Editing a minibinder against a GIY-YIG domain protein

The starting design was a helical minibinder of 78 residues, with its second and fourth helices resting against strands and neighbouring loops of a GIY-YIG domain-containing protein from Alphaproteobacteria. Nothing was measured: all structures and effects on binding were computed.

Target sequence: MTQVNRYLEDKAMDHIDHALGRPVDPRAETHRNYFYVIGETDLRREMASSPHWQSDGKTREGEYFSVTAEGRAALAAHLKAVGDKHRRWVVSYAGYQMEVVAISRAKARYSKWLDISDVNDSLSFGQFQRNSKVRLA

Starting binder: SAEEKYKKALEYYEKNKDDEKVARLFKNIRNAYLFLKSQGVDFEALEKMDDEDMTPEEREYVDEAMYIELGTDALILQ

A model of the two together, with the target as the first chain:
């Protein structure tokens, strides 16, 4: 699960981000594209009239929407505008390659060291740092 | 169950492939199903889970399973 840990102050953009599973790249294929609105709300009416959303059908209690290509592009532009720096990285260590989402190379390395050190408490960060490599995915 | 509903969604999709809305909706339902399979989710365990006992990760799985079920109903009944 490569969901970015973020919350967007722009509620309309945050809804799109939520619907897509908070992806690194909103325009790429995502594992999720749905948003469920219960009841007759202002949000439901806004989504029904927005070019960023399309209706995927009504249920007894509400309505499902999915994000359009326009909505994905709007979120991508918004993430760039607010300076979101999350990227996918590959950390290589001891012959293994491990994907991680992080805002920098240094944080990607540190995050994977923390994961490994939970099960191998004899590995120092200094040893990991000297013997690991980090690249963009 | 979400697994039974997925089989119904697949059957409906195979009969209605030419409808762009059906194809798009099924792709989203399939992605949800494949996501749950990739996480090793036990569909029967999800059905028995108490709301009070859910972690955020488990809540996400329940939401995905609910989408498969309700999305399939919306797909077929439209």
């Amino acid at each position: 699960m490569t969901q970015v840990n973020r919350y967007l102050e722009d509620k309309a953009m945050d809804h799109i981000d939520h619907a897509l599973g908070r992806p690194v790249d909103p325009r790429a294929e995502t594992h999720r594209n749905y948003f469920y609105v219960i009841g007759e709300t202002d949000l439901r009416r806004e989504m029904a009239s927005s070019p960023h959303w399309q209706s995927d059908g009504k249920t007894r209690e509400g309505e499902y929407f999915s994000v359009t290509a326009e909505g994905r592009a709007a979120l991508a532009a918004h993430l760039k505008a607010v300076g979101d720096k999350h990227r996918r990285w590959v950390v290589s260590y001891a012959g293994y390659q491990m994907e991680v989402v992080a805002i920098s190379r240094a944080k990607a390395r540190y995050s994977k060291w923390l994961d490994i050190s939970d099960v191998n408490d004899s590995l120092s960060f200094g040893q990991f740092q000297r013997n690991s490599k980090v690249r963009l995915a | 169950s979400a697994e039974e509903k997925y089989k119904k969604a697949l059957e409906y999709y195979e009969k209605n492939k030419d409808d762009e809305k059906v194809a798009r909706l099924f792709k989203n339902i399939r992605n949800a199903y494949l996501f749950l399979k990739s996480q090793g989710v036990d569909f029967e365990a999800l059905e028995k889970m108490d709301d009070e006992d859910m972690t955020p990760e488990e809540r996400e799985y329940v939401d995905e399973a609910m989408y498969i079920e309700l999305g399939t109903d919306a797909l077929i009944l439209q």

On binder helix 2, R24 formed a salt bridge with target D56, hydrogen-bonded to target S66 and touched target Q54, while L25 lay against the same aspartate. Binder K27 and N31 held target E29 by a salt bridge and a hydrogen bond, respectively. Binder N31 and F35 leaned on target H31, and F35 also reached target M1. On helix 4, E64 met target Y34, M66 met target Y36, Y67 spanned target Y34 and Y64, L70 touched target Y64, and A74 sat on target G57. Each round edited the best binder so far, called the parent sequence.

In round 1, the N31R/F35Y variant showed reduced predicted binding. It could not be placed reliably, so the fate of the old contacts with target E29, H31 and M1 was unknown, and neither edit could be blamed alone.

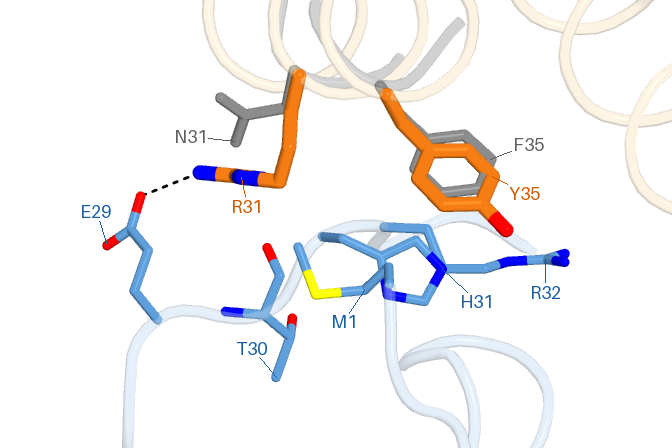
N31R/F35Y near target M1, E29, T30, H31 and R32, with old side chains gray, new ones orange and target residues blue. These views use one predicted model apiece and draw its polar contacts as dashes; the description keeps to bonds found in a majority of the models.

Round 2 looked at N28T/E57K, and the prediction was weaker binding. Binder N28 had only grazed target N33, D56 and S66, and binder E57 had no lasting partner. With the variant's position uncertain, the contacts did not explain the loss.

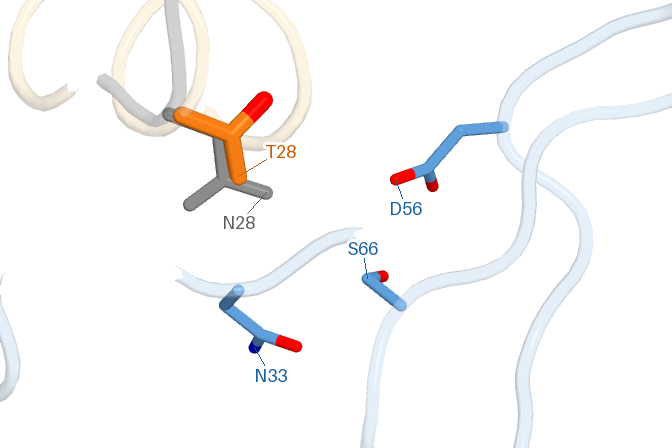
N28T, laid onto the parent's pose, near target N33, D56 and S66.

In round 3, N31Q/L70A was compared with the parent sequence, and its predicted binding was judged worse. No dependable complex emerged. A longer amide may have missed target E29, or alanine may have left target Y64 poorly covered.

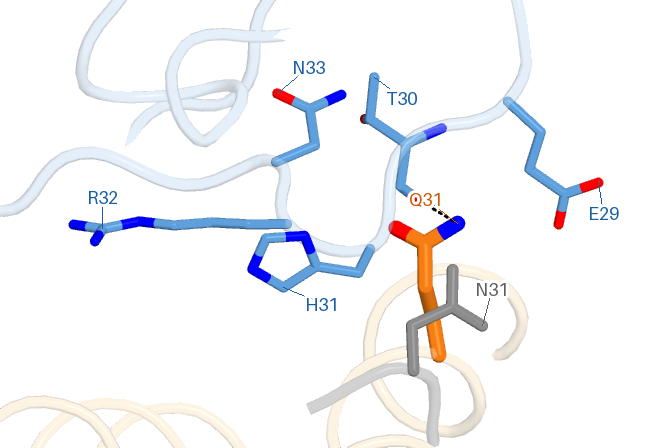
N31Q near target E29, T30, H31, R32 and N33.

In round 4, N31R alone showed reduced binding in the prediction, again without a settled placement. Arginine might seem a natural partner for target E29, but the compact asparagine probably fitted better beside target H31.

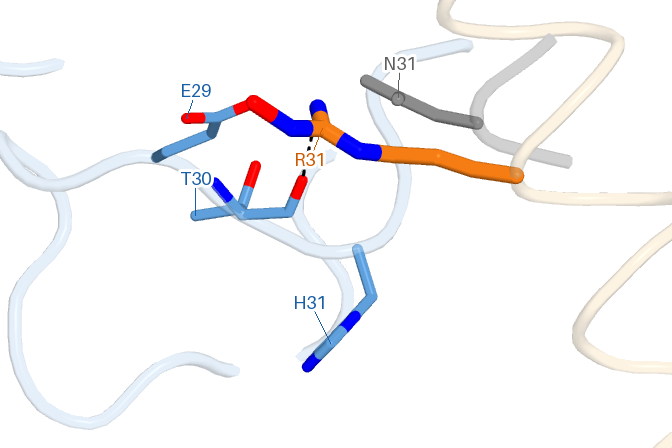
N31R near target E29, T30 and H31.

Round 5 tried E64D, which was predicted to enhance binding. Glutamate had merely rested on target Y34. Aspartate hydrogen-bonded to it, also engaged it through a backbone hydrogen bond, and formed a salt bridge with target R32. Binder A32 gained a backbone-to-backbone hydrogen bond with target H31, and binder D63 a backbone hydrogen bond to target Y34, although binder F35 left target M1. Keeping the charge while removing a methylene apparently let the binder settle closer to this loop. E64D was carried forward.

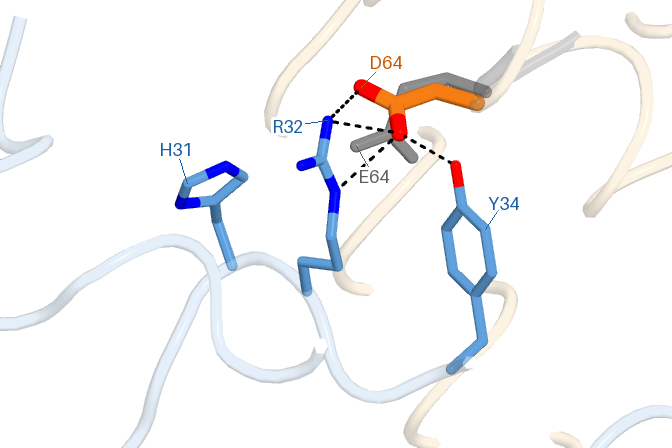
E64D near target H31, R32 and Y34.

In round 6, N31R was weighed against the new parent sequence, and its modelled binding was worse. Arginine kept touching target H31 and replaced the hydrogen bond to target E29 with a salt bridge. However, binder K27 lost its own bridge to that glutamate, and binder A32 lost its backbone bond to target H31. The new ion pair seemed to cost more than it supplied.

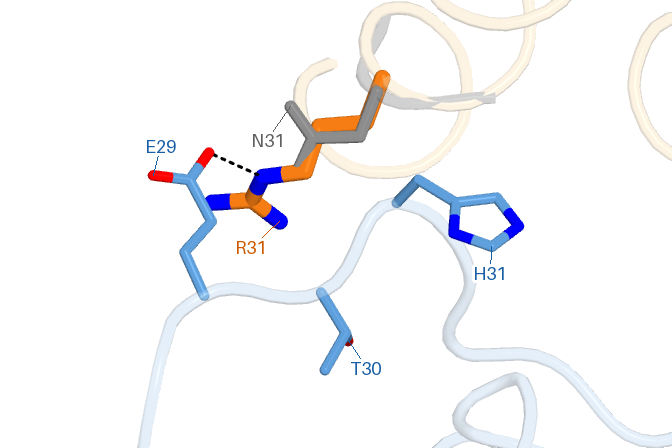
N31R near target E29, T30 and H31.

In round 7, the R24H variant showed essentially unchanged predicted binding. Histidine gave up the salt bridge but hydrogen-bonded to target Q54, D56 and S66, while binder N28 gained a hydrogen bond to the backbone of target N33. These bonds may have offset the lost charge pairing. The parent sequence kept R24.

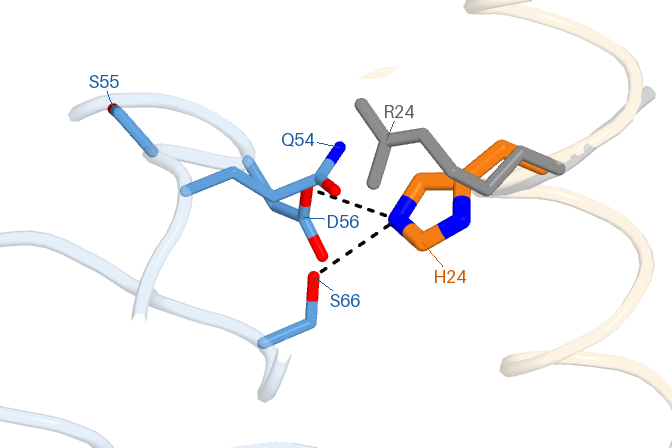
R24H near target Q54, S55, D56 and S66.

Round 8 examined A32V/M66R, and the prediction was stronger binding. Valine retained the backbone bond to target H31 and added packing against target R32 and Y34, and binder F35 regained target M1. Arginine lost methionine's contact with target Y36 and only brushed target Y64. The contacts suggested that valine usefully filled space beside the loop, but neither edit was tested alone. Both were carried forward.

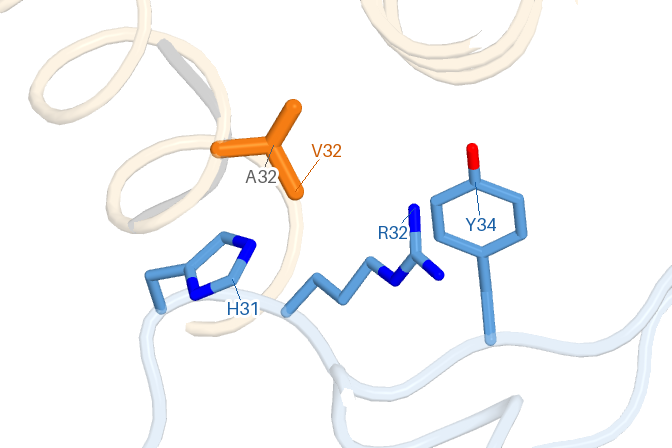
A32V near target H31, R32 and Y34.

In round 9, R66E/G71Y was set against the parent sequence, and its predicted binding was far worse. Binder R66 had made little contact and G71 nothing steady, and the variant had no trustworthy placement. A bulky ring replacing glycine may have crowded the interface, or the charge reversal may have been unfavourable.

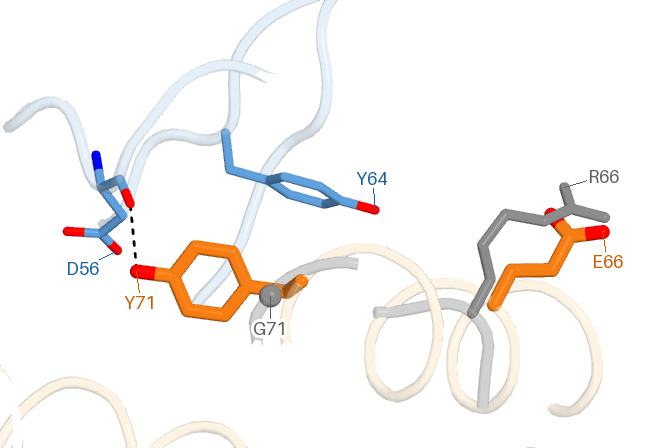
R66E/G71Y near target D56 and Y64.

In round 10, the A74L variant showed improved predicted binding. Alanine had scarcely reached target D56 and G57, whereas leucine lay across target G57, T59 and Y64. Binder R66 also settled on target Y36, while binder F35 again left target M1. A strand glycine leaves room above the backbone, which the larger nonpolar side chain plausibly filled. A74L joined the parent sequence.

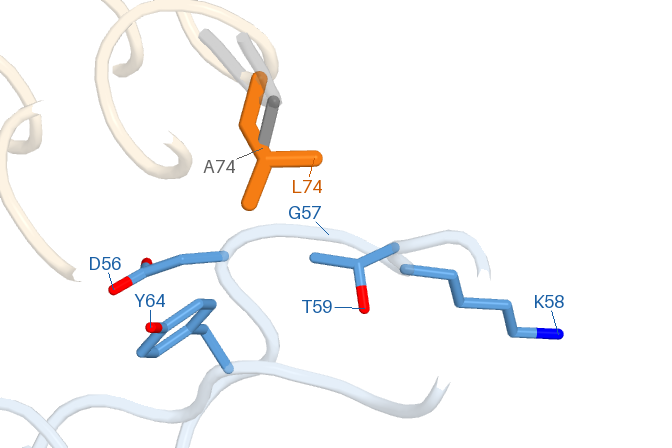
A74L near target D56, G57, K58, T59 and Y64.

Round 11 looked at K27H/Y67K, which was predicted to reduce binding sharply. No reliable arrangement was found. Histidine, usually neutral, would be a poor substitute in the salt bridge to target E29, and lysine lacks the ring that had rested on target Y34 and Y64. Either loss, or both, could have been responsible.

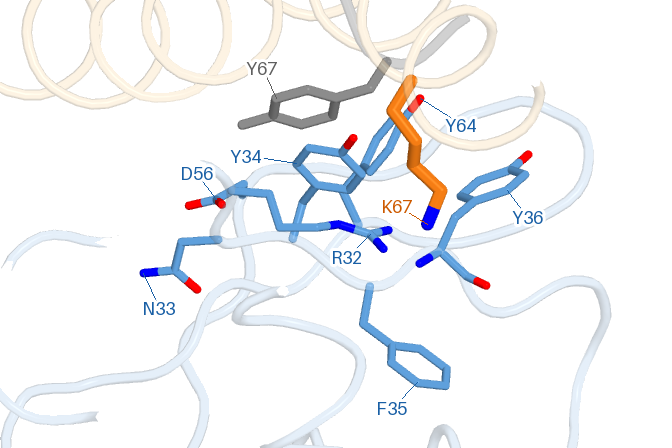
Y67K near target R32, N33, Y34, Y36 and Y64.

In round 12, L25I/F35Y was judged equivalent to the parent sequence in predicted binding and was not kept. Isoleucine still touched target D56 and tyrosine still touched target H31, although binder L70 lost a contact with target T59. These similar side chains seemed to do the same jobs.

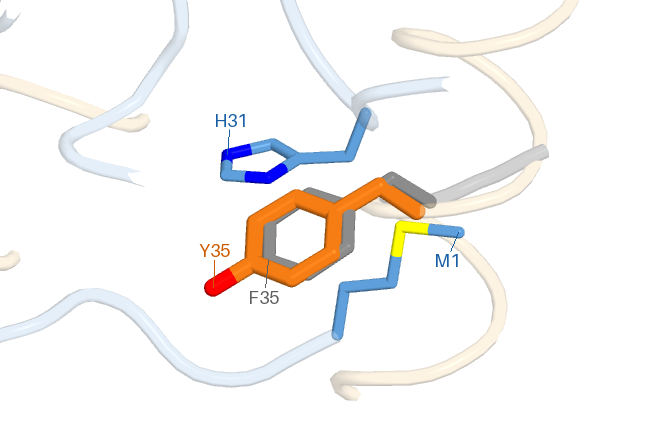
F35Y near target M1 and H31.

In round 13, the E60N variant showed about the same computed binding and was set aside. Glutamate's salt bridge to target R32 disappeared, and asparagine only skimmed target Y34. That bridge apparently contributed little, as is common when water competes for the charges.

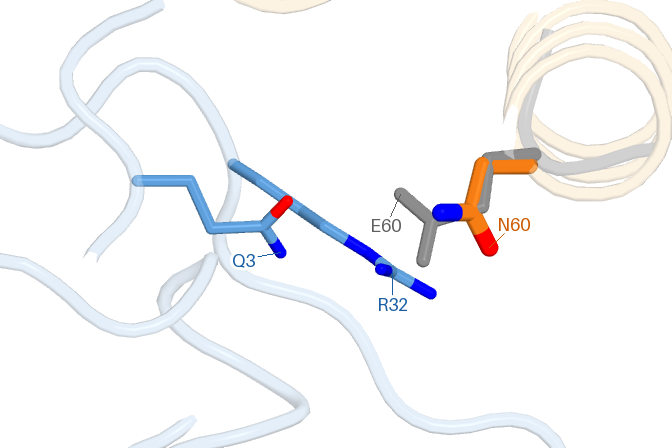
E60N near target Q3 and R32.

Round 14 tried L74I, with no appreciable effect on predicted binding. Isoleucine stayed on target G57 but exchanged target T59 and Y64 for target K58, suggesting that this patch accepted either nonpolar shape. Leucine remained.

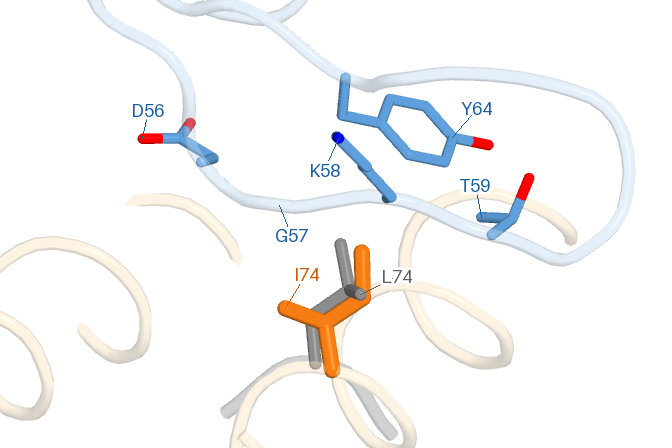
L74I near target D56, G57, K58, T59 and Y64.

In round 15, R66N/L74I came out level with the parent sequence in modelled binding. Asparagine left target Y36, isoleucine rested only on target G57, and binder R24 lost its polar links to target D56 and S66. The contacts did not explain why these losses cost so little. Neither edit was kept.

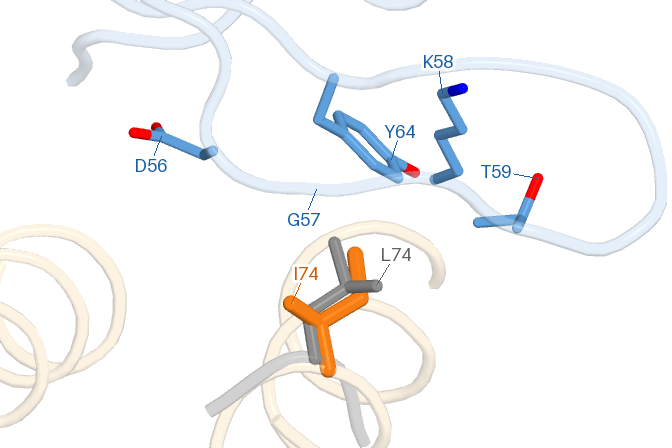
L74I near target D56, G57, K58, T59 and Y64.

In round 16, the V22A/L74I variant showed little change in predicted binding and was not adopted. Neither side chain at binder position 22 steadily touched the target. Isoleucine shifted to target G57 and K58, as it had alone, and binder R24 lost its hydrogen bond to target S66 without evident penalty.

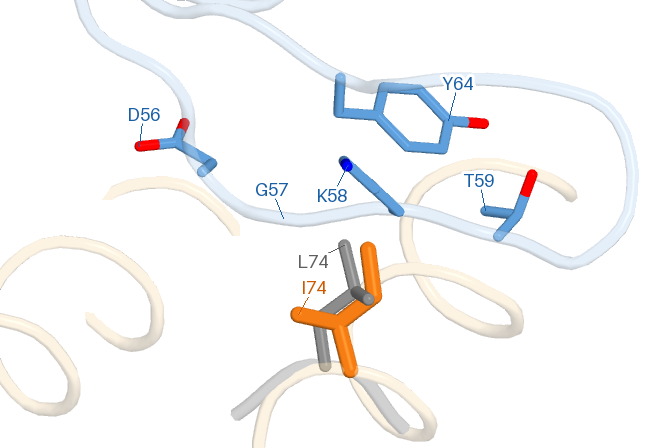
L74I near target D56, G57, K58, T59 and Y64.

Round 17 examined E44S/E60Y, and the prediction was similar binding. Binder position 44 had no steady partner before or after. Tyrosine traded the salt bridge for packing against target M1, Q3 and R32, a hydrogen bond to target H31 and a backbone hydrogen bond to target R32. Binder E57 also reached target M1. Contacts with a possibly mobile chain end may have been worth little, and the parent sequence stood.

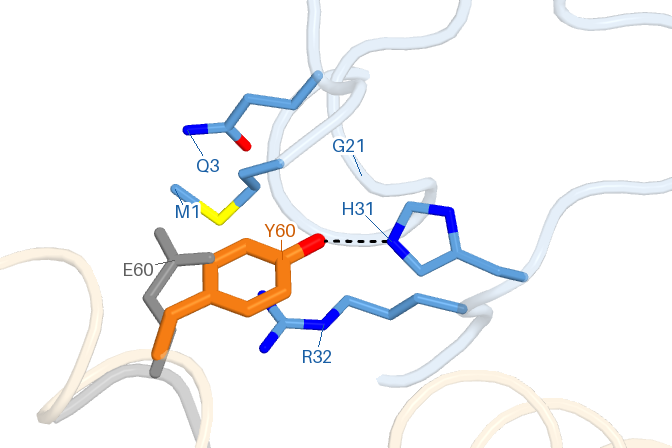
E60Y near target M1, Q3, G21, H31 and R32.

In round 18, F35S was compared with the parent sequence, and its predicted binding was judged equivalent. Serine still touched target H31, while binder L74 lost target T59. The aromatic ring therefore appeared dispensable, though the edit was not retained.

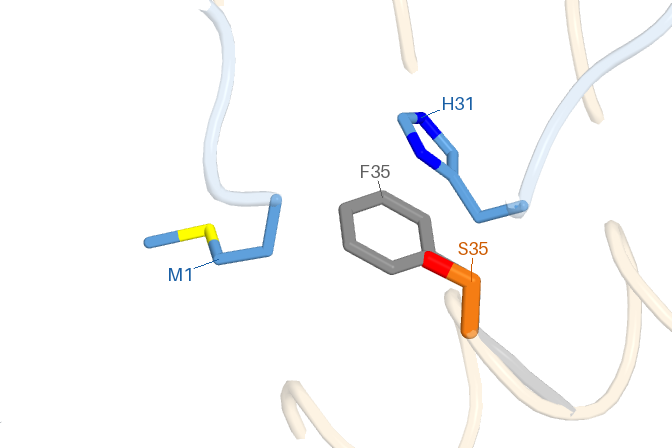
F35S near target M1 and H31.

In round 19, the L25K variant showed roughly unchanged predicted binding and was not kept. Lysine lay against target D56 as leucine had, without forming a salt bridge, so nearby opposite charges did not guarantee a pair. Binder R66 lost target Y36, and binder L70 and L74 lost target T59.

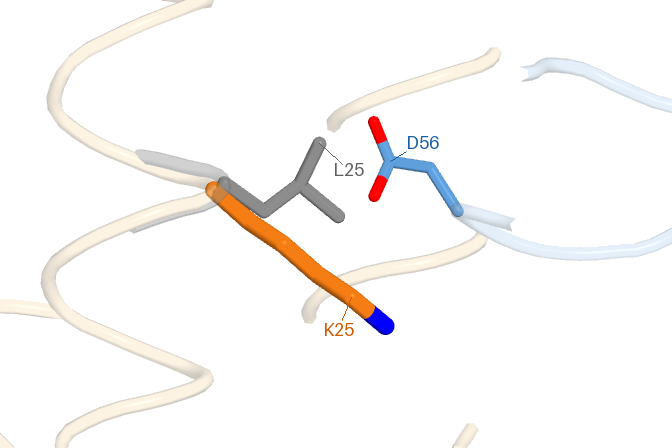
L25K near target D56.

The best design overall was A32V/E64D/M66R/A74L. Its interface was modelled with confidence, and its predicted binding was far better than that of the start.

Final binder: SAEEKYKKALEYYEKNKDDEKVARLFKNIRNVYLFLKSQGVDFEALEKMDDEDMTPEEREYVDDARYIELGTDLLILQ

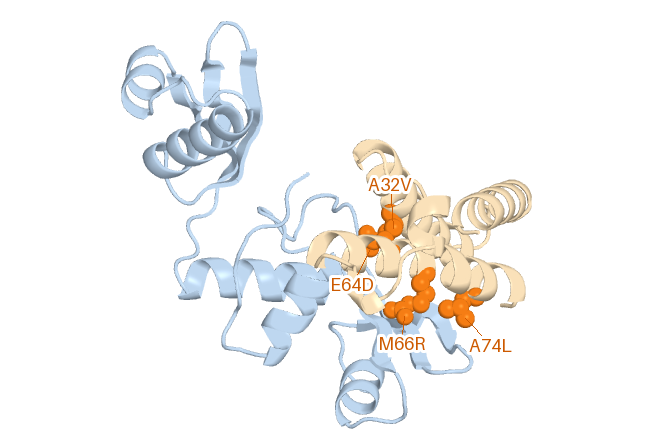
The final complex, with the target pale blue, the binder pale orange and side chains that differ from the start as orange spheres.

For this target, the predictions favoured a close fit to its loop from E29 to Y34 and nonpolar cover over its adjacent strands. At the loop, that meant a short aspartate at binder position 64, asparagine at 31, and backbone hydrogen bonds involving 32 and 63. Valine at 32 was favoured together with arginine at 66. Over target G57, they preferred leucine or isoleucine at binder position 74 to alanine. Binder K27, Y67 and L70 looked worth preserving, as a positive charge, an aromatic ring and a nonpolar contact, although each was changed only in a pair. Position 24 accepted arginine or histidine, and 25, 35 and 60 tolerated quite different side chains without gain. The predictions argued against arginine at 31 and, less certainly because the edits were paired, against glutamine there, threonine at 28, lysine at 57, glutamate at 66 or a bulky ring at 71.